Scientist: The target is an EVE domain-containing protein from Pseudomonadota: MNYWLLKSEPDSFSFNDLERALNKRTVWDGVRNYQARNIMRDDMQVGDLVFFYHSSCPIPGIAGICRVTQTDIIDPSSLDPSSKYFDPKSSLEKPRWITIEVEAVEALPKIIPLKEMHQHEALANMVLLNRSRLSVQPVRADEWHYLLNNM

The starting design is a 90-residue minibinder: MTEEEREEEREQRRELRRAIREFIRLFRELLREDPGISEEIILDKKDLLYEARQVTDAEFRDQYIIELRMAIEHLRRLIRKAREARRANQ

Modelled complex:
């Protein structure tokens, strides 16, 4: 069992939007950073747990928990010429962008704000606090349990 | 390395420079239009610019061109929201 974090701008797609989606699932399209893509392509497994993180908003923070339900998905937005995420170098035969599907598990009782996480020494080395641009990232098991047990 | 490959790399570098120029223009505009914009957004955009200016690998230049285009669209949305918020307060 591995633990992850996914960033989403809530004005575009919030945890509440995920809860209202068909079967509470979505394909995680639009990721265009190779490190983030490699994590989804090479490391994530079905059943892994994921923090849904709200970014680029008034109160950034962890809003909920979701689960990886499918891997090895060719990002459909990379193949659609009308998408802002279109990549003309990507194709069904040689896909450049591989992603996953997630399902909502539960909303947190209260968003865990980024600002509060900085106050906790146990989280000092968390990728979230040290890599501002990595939108798909690992969470250590001790960090995961710390956040849920201590907020 | 063939001459065609060299020309492709030159065009890629030109494309990256164009994207950086447009990104900087819009980032400056956002800071004027919304001086209270969150520190998270400012840090994200500054880090993208720094990384894009440092890239030397042709494959990573492709990544940064795509990421800059996405950031340009995001900056346009943020500027529009800031302008709409001011109109609503008049």
């Amino acid at each position: 069992m591995n633990y992850w974090l996914l960033k989403s701008e809530p004005d575009s797609f919030s945890f509440n939007d995920l809860e209202r989606a068909l079967n509470k699932r979505t394909v995680w399209d639009g990721v265009r950073n190779y490190q983030a893509r490699n994590i989804m392509r090479d490391d994530m497994q079905v059943g892994d747990l994921v923090f849904f993180y709200h970014s680029s908003c008034p109160i950034p923070g962890i809003a909920g928990i979701c689960r990886v339900t499918q891997t090895d998905i060719i990002d459909p937005s990379s193949l659609d010429p009308s998408s802002k995420y279109f990549d003309p170098k990507s194709s069904l035969e040689k896909p450049r962008w591989i992603t996953i599907e997630v399902e909502a598990v539960e909303a947190l009782p209260k968003i865990i704000p980024l600002k509060e996480m900085h106050q906790h020494e146990a989280l000092a080395n968390m990728v979230l606090l040290n890599r501002s641009r990595l939108s798909v990232q690992p969470v250590r098991a001790d960090e995961w349990h710390y956040l849920l047990n201590n907020m | 390395m063939t001459e065609e490959e060299r020309e492709e790399e030159r065009e890629q570098r030109r494309e990256l420079r164009r994207a950086i120029r447009e990104f900087i223009r819009l980032f400056r505009e956002l800071l004027r239009e919304d001086p209270g914009i969150s520190e998270e957004i400012i840090l994200d955009k500054k880090d993208l610019l720094y990384e894009a200016r440092q890239v030397t690998d042709a494959e990573f230049r492709d990544q940064y061109i795509i990421e800059l285009r996405m950031a340009i669209e995001h900056l346009r949305r943020l500027i529009r929201k800031a302008r709409e918020a001011r109109r609503a307060n008049q």

Where do they meet?

Colleague: Binder helices 2 and 3 lie against a surface made mostly of loops. The target presents basic residues there, including R32, K84, K89 and R133, along with the acidic E9 and D11 and the aromatic Y34, Y53 and Y85. All structures and binding effects here come from computation, not measurement. Each mutant is built on and compared with the baseline, the best design so far.

Scientist: What happens with Q63→D and M70→R in the binder's helix 3?

Colleague: Q63 rests against target N33 and Y34 and hydrogen-bonds to the Y34 backbone, while M70 lies against target R32 and Y85. The mutant is a poorer predicted binder, so the baseline stays. D63 forms salt bridges with target K89 and R96, but R70 finds no steady partner. The binder shifts, gaining salt bridges elsewhere while its E40 loses hydrogen bonds to target Y53 and S56. The new charge pairs apparently don't repay those losses.

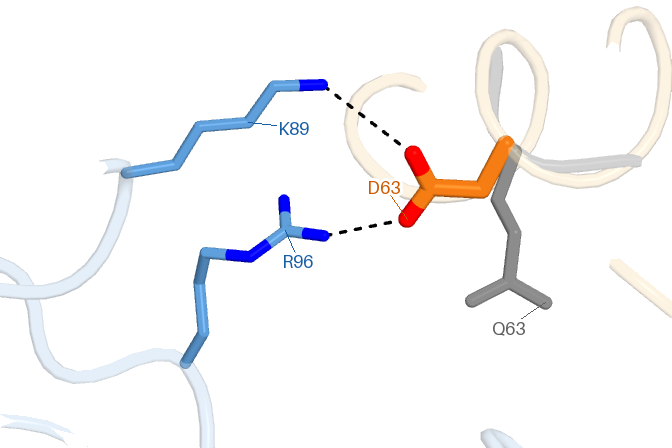
Q63→D near target K89 and R96, with the old binder overlaid on the new pose, the old side chain gray, the new one orange and target residues blue. These views use one predicted model apiece and draw its polar contacts as dashes; the text counts only contacts that most of the models share.

Scientist: And E67→Q with L78→F, on the same helix?

Colleague: E67 touches target N33 and pairs with R133; L78 has no steady contact. This is a better predicted binder and becomes the baseline. Q67 hydrogen-bonds to target R133 and the R32 backbone, while F78 only grazes target S56. An amide can donate a hydrogen bond as well as accept one, which may suit this spot, though neither swap is tested alone.

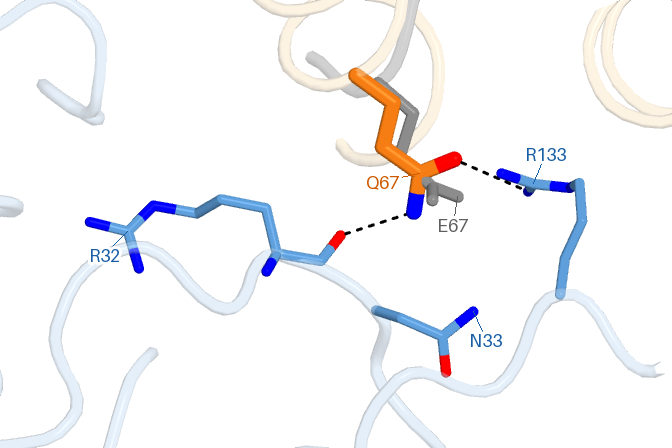
E67→Q beside target R32, N33 and R133.

Scientist: What about E40→N and E59→L?

Colleague: E40, in helix 2, hydrogen-bonds to target Y53 and the S56 backbone and touches S55 and P60. E59, in helix 3, leans on target Y34. The pair gives a far poorer predicted binder. N40 keeps target P60 and bonds to the C57 backbone instead, while L59 still meets Y34. The shorter, neutral asparagine probably can't reproduce glutamate's bonds, but L59 may share the blame.

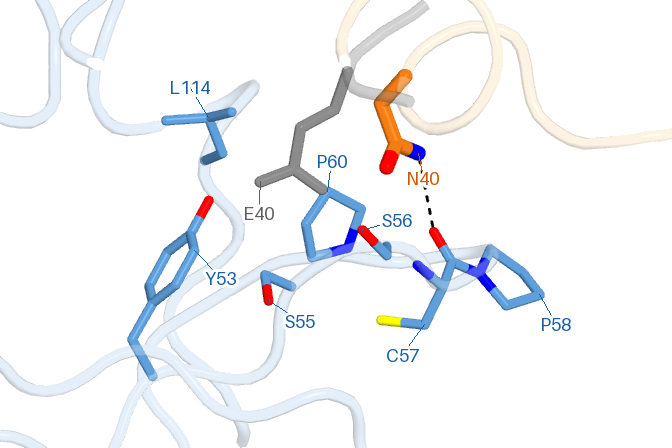
E40→N among target Y53, S56, C57 and P60.

Scientist: Suppose we combine E40→M, D47→Y, F60→E and D62→Q.

Colleague: E40 holds the target's Y53 and S56, D47 lies against target R133, F60 against Y34, and D62 forms salt bridges with K89 and R96. The result is a far poorer predicted binder, with no reliable placement on the target. Removing acids that bond to the target or face its basic residues is a plausible cause.

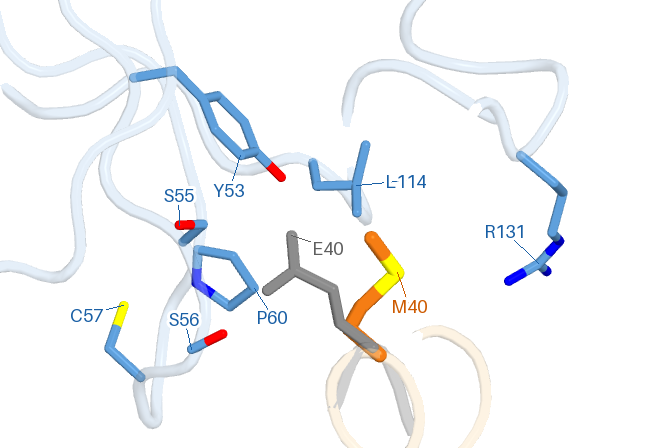
E40→M, overlaid on the earlier pose, near target Y53, S55, S56 and P60.

Scientist: What does I66→M do alone?

Colleague: I66, in helix 3, sits against target R32 and D87. The mutant is about as good a predicted binder as the baseline, which keeps isoleucine. M66 retains D87 and exchanges R32 for target W97, seemingly an even trade.

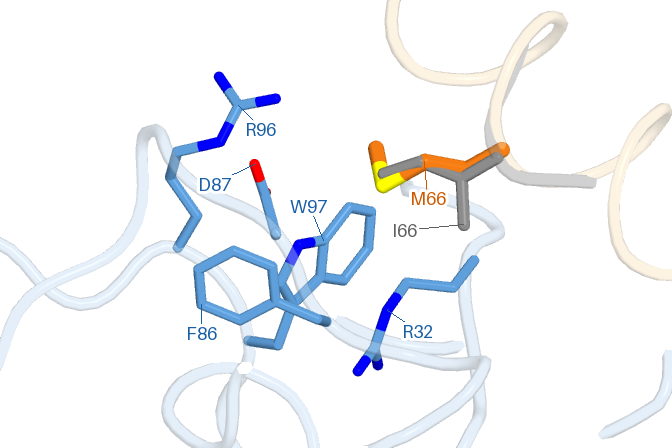
I66→M with target R32, D87 and W97.

Scientist: How about L48→W with D62→Q?

Colleague: L48, in helix 2, touches target R133, and D62 pairs with target K89 and R96. Together the swaps make a much poorer predicted binder, whose position is too uncertain to assign contacts. Tryptophan may crowd R133, and glutamine lacks the charge for salt bridges; either could matter.

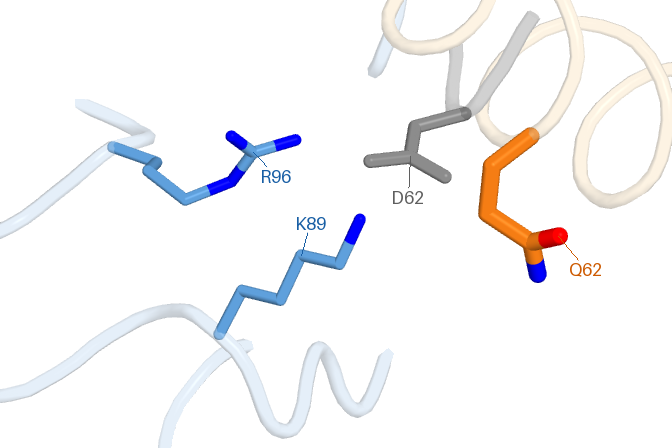
D62→Q beside target K89 and R96.

Scientist: And E51→L with F60→L?

Colleague: E51, in helix 2, lies along target R133 and forms a salt bridge with it. F60, in helix 3, meets target Y34. This mutant is a far poorer predicted binder and has no dependable bound arrangement. Leucine supplies neither the charge nor the aromatic ring, and either loss might contribute.

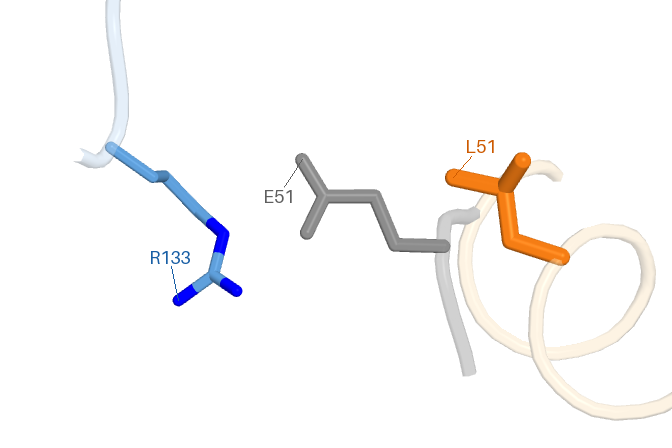
E51→L, overlaid on the earlier pose, beside target R133.

Scientist: What comes of D44→N, Q63→K, Q67→E and H74→R?

Colleague: D44 brushes target R133, and Q63 contacts target N33 and Y34. Q67 hydrogen-bonds to the target's R32 backbone and R133, and H74 to its E9. Out comes a far poorer predicted binder that can't be placed with confidence. Lysine may be unwelcome near so many basic residues, and glutamate gives up the amide's donor, but the effects can't be separated.

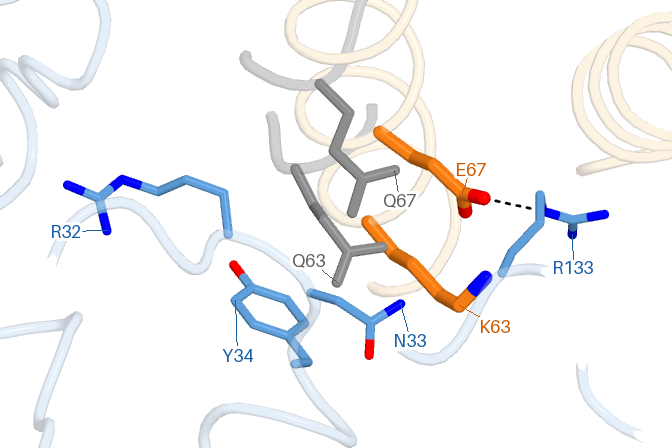
Q63→K and Q67→E with target R32, N33, Y34 and R133.

Scientist: Take E51→W by itself.

Colleague: That replaces the acid paired with target R133. It is a far poorer predicted binder, with no trustworthy pose. This isolates position 51. Both leucine and tryptophan remove its charge, so the salt bridge probably matters, although tryptophan's bulk could also hurt.

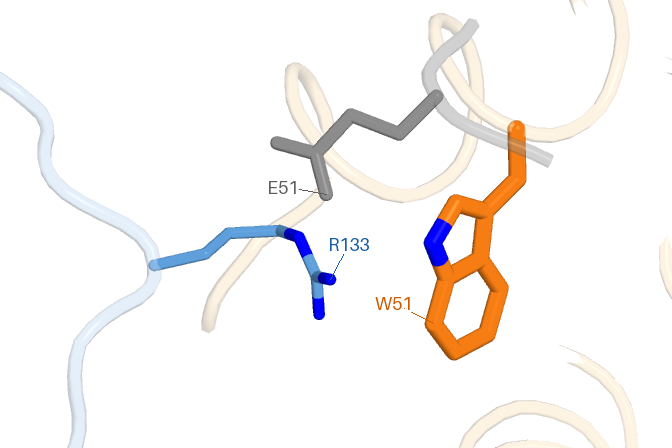
E51→W, overlaid on the earlier pose, next to target R133.

Scientist: What about E59→M, Q67→G, H74→K and F78→Y?

Colleague: On the target, E59 touches Y34, Q67 bonds to R32 and R133, H74 bonds to E9, and F78 skims S56. These swaps yield a much poorer predicted binder whose placement is unresolved. Glycine is one suspect, since it removes the side-chain hydrogen bonds and tends to destabilize helices.

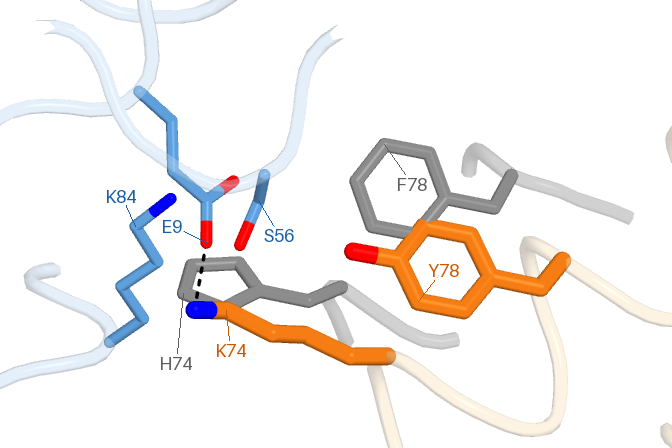
H74→K and F78→Y near target E9, S56 and K84.

Scientist: And D62→S alone?

Colleague: D62, in helix 3, nestles against target K89 and pairs with both it and R96. With serine, the design is a far poorer predicted binder. S62 manages a hydrogen bond to R96, but the salt bridges are gone. Binder E59 gains a hydrogen bond to target Y34, and binder E73 a contact with K84, without making up the difference. Polarity alone seems insufficient at 62; this basic patch likely needs a negative charge.

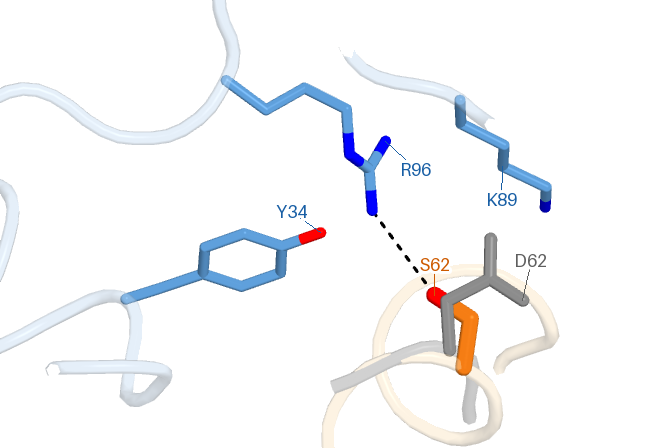
D62→S with target Y34, K89 and R96.

Scientist: How do I24→V, Q63→M, I66→M and M70→L fare?

Colleague: I24, in helix 1, has no steady target contact. Q63 meets target N33 and Y34, I66 meets R32 and D87, and M70 meets R32 and Y85. The mutant is a far better predicted binder, and all four swaps enter the baseline. M63 stays against N33 and Y34 without the backbone hydrogen bond, M66 touches target D87 and W97, and L70 adds target K84 to its predecessor's partners. Binder E73 also reaches K84, while Q67 loses its packing against R32 but keeps its hydrogen bonds. A better nonpolar fit against rings and the carbon stems of basic side chains may explain the gain. I66→M changes little alone, which points to the other swaps or the combination.

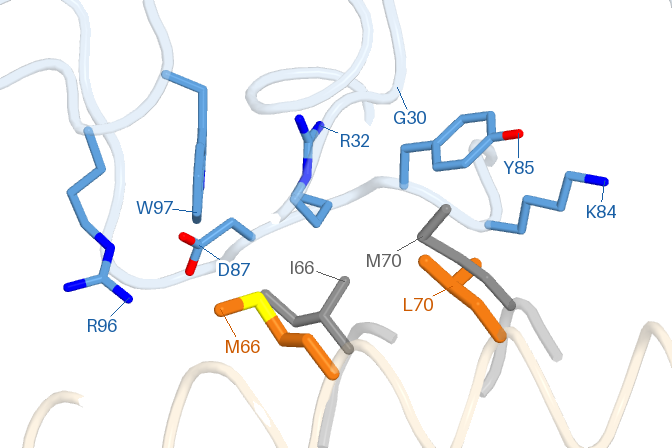
M70→L and I66→M among target R32, K84, Y85, D87 and W97.

Scientist: What does F60→Y do?

Colleague: F60 rests on target Y34. Tyrosine makes a comparable predicted binder, and the baseline keeps phenylalanine. Y60 holds the same contact, so the hydroxyl appears to add little.

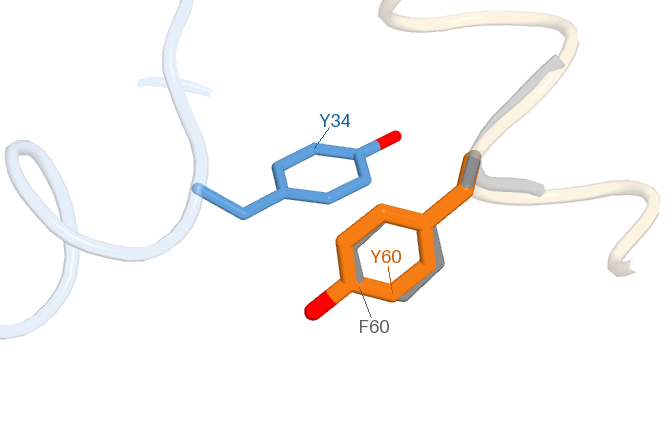
F60→Y beside target Y34.

Scientist: And E73→D?

Colleague: E73, in helix 3, lies against target K84. As a predicted binder, the mutant is essentially unchanged, so E73 stays. The shorter D73 hardly reaches K84, suggesting that close packing here matters little, at least while the charge remains.

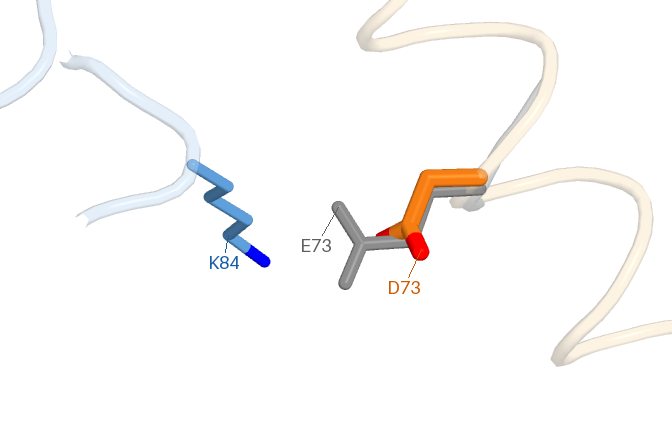
E73→D beside target K84.

Scientist: Consider D62→E, M63→D, L70→E and E73→A.

Colleague: D62 pairs with target K89 and R96, and M63 covers target N33 and Y34. L70 touches the target's R32, K84 and Y85, and E73 its K84. This is a far poorer predicted binder, without a credible docked position. Acids at 63 and 70 probably sacrifice nonpolar packing, even with basic residues nearby. The longer acid at 62 can't be judged separately.

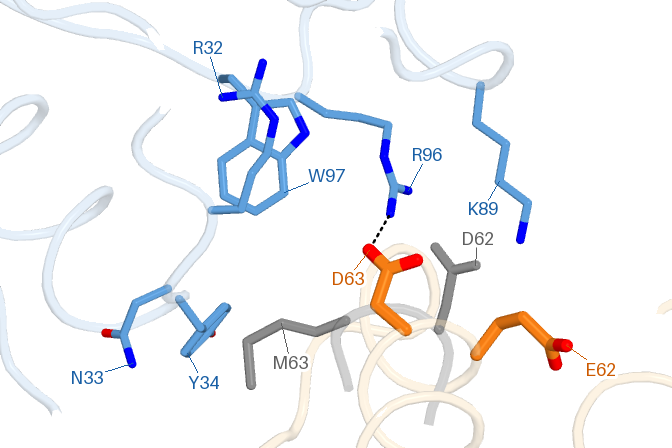
M63→D and D62→E near target N33, Y34, K89 and R96.

Scientist: What about M63→D, Q67→E, E73→A and H74→K?

Colleague: M63 sits on target N33 and Y34, and E73 on target K84. Q67 bonds to the target's R32 and R133, and H74 to its E9. A much poorer predicted binder results, and its contacts can't be read reliably. Every mutant with aspartate at 63 has fared worse, which suggests that charge suits the position badly, though other swaps always accompany it.

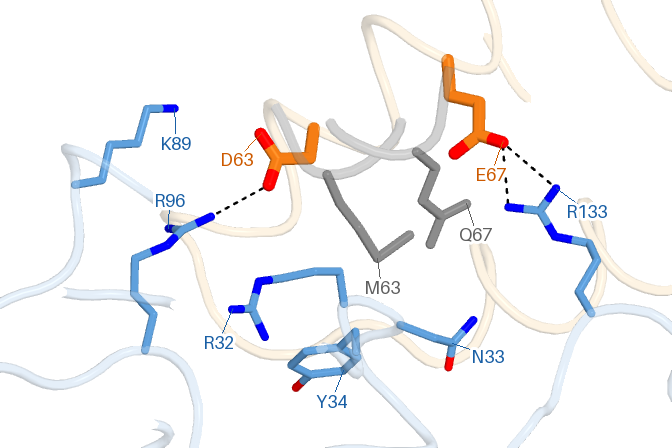
M63→D and Q67→E with target R32, N33, Y34 and R133.

Scientist: And E40→D, Q67→Y, L70→E and E73→Q?

Colleague: E40 bonds to target Y53 and the S56 backbone, and Q67 to target R32 and R133. L70 lies against the target's R32, K84 and Y85, sharing K84 with E73. The combination is a far poorer predicted binder, with no convincing pose. Aspartate may be too short, tyrosine too bulky and glutamate too polar for these spots, but the contacts can't settle it.

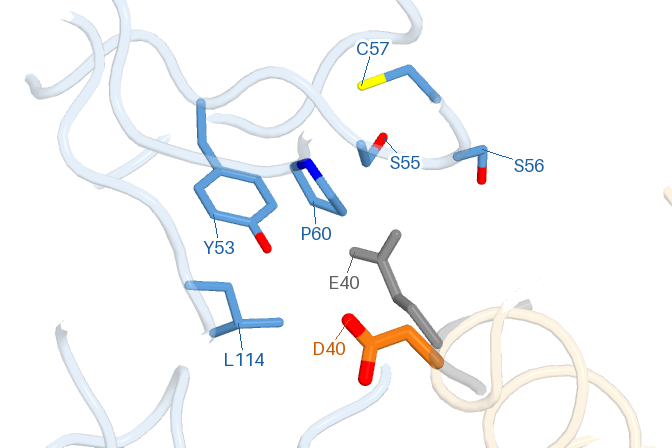
E40→D, overlaid on the earlier pose, near target Y53, S56 and P60.

Scientist: What does H74→Q do?

Colleague: H74, in helix 3, touches target E9 and hydrogen-bonds to it. Glutamine gives a better predicted binder and joins the baseline. Q74 keeps the hydrogen bond, while packing is lost there, between binder E59 and target Y34, and between binder E73 and target K84. The flexible amide may bond at a more comfortable angle, but the contacts don't clearly explain the gain.

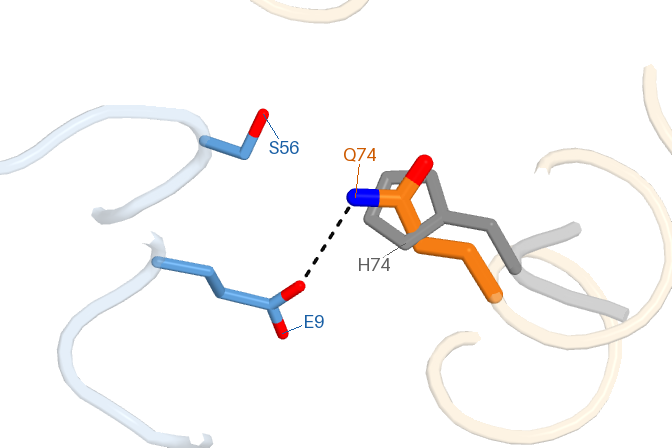
H74→Q with target E9 and S56.

Scientist: Which design is best overall?

Colleague: That baseline, a far better predicted binder than the start, with a confidently modelled interface. It carries I24→V, Q63→M, I66→M, E67→Q, M70→L, H74→Q and L78→F: MTEEEREEEREQRRELRRAIREFVRLFRELLREDPGISEEIILDKKDLLYEARQVTDAEFRDMYIMQLRLAIEQLRRFIRKAREARRANQ

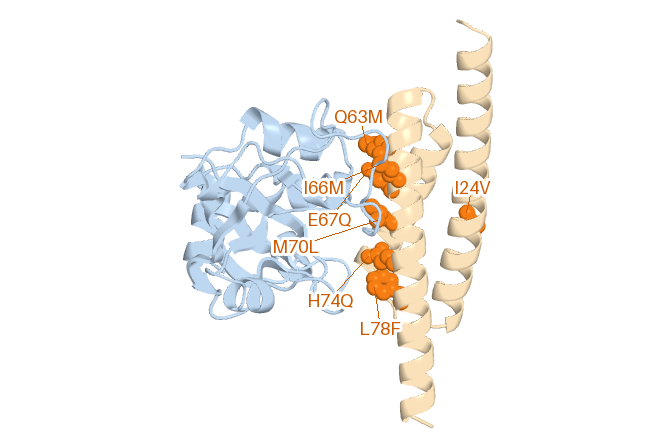
The whole final complex, with the target pale blue, the binder pale orange and side chains that differ from the start as orange spheres.

Scientist: So what does this target want from a binder?

Colleague: The predictions favor acids at particular places: D62 facing target K89 and R96, and E51 facing target R133. Single swaps support both. They also favor keeping E40 to bond with target Y53 and the S56 backbone, though that evidence comes from combined swaps. Binder R77 and K81 pair with target E9 and D11, but are never varied.

Along helix 3, the favored pattern combines nonpolar side chains with neutral amides. M63 covers target N33 and Y34, and L70 lies against target R32, K84 and Y85, though their benefit appears only within a group of swaps. Q67 bonds to the target's R32 backbone and R133, and Q74 to its E9. There is some latitude: phenylalanine or tyrosine at 60, isoleucine or methionine at 66, and either acid at 73.

The predictions argue against removing the acids at 51 and 62 and, less directly, against shortening or neutralizing E40, replacing Q67, or putting charges at 63, 70 and 74. Although the site is largely basic, extra acids do not seem to help where they displace a packing surface or a hydrogen-bond donor.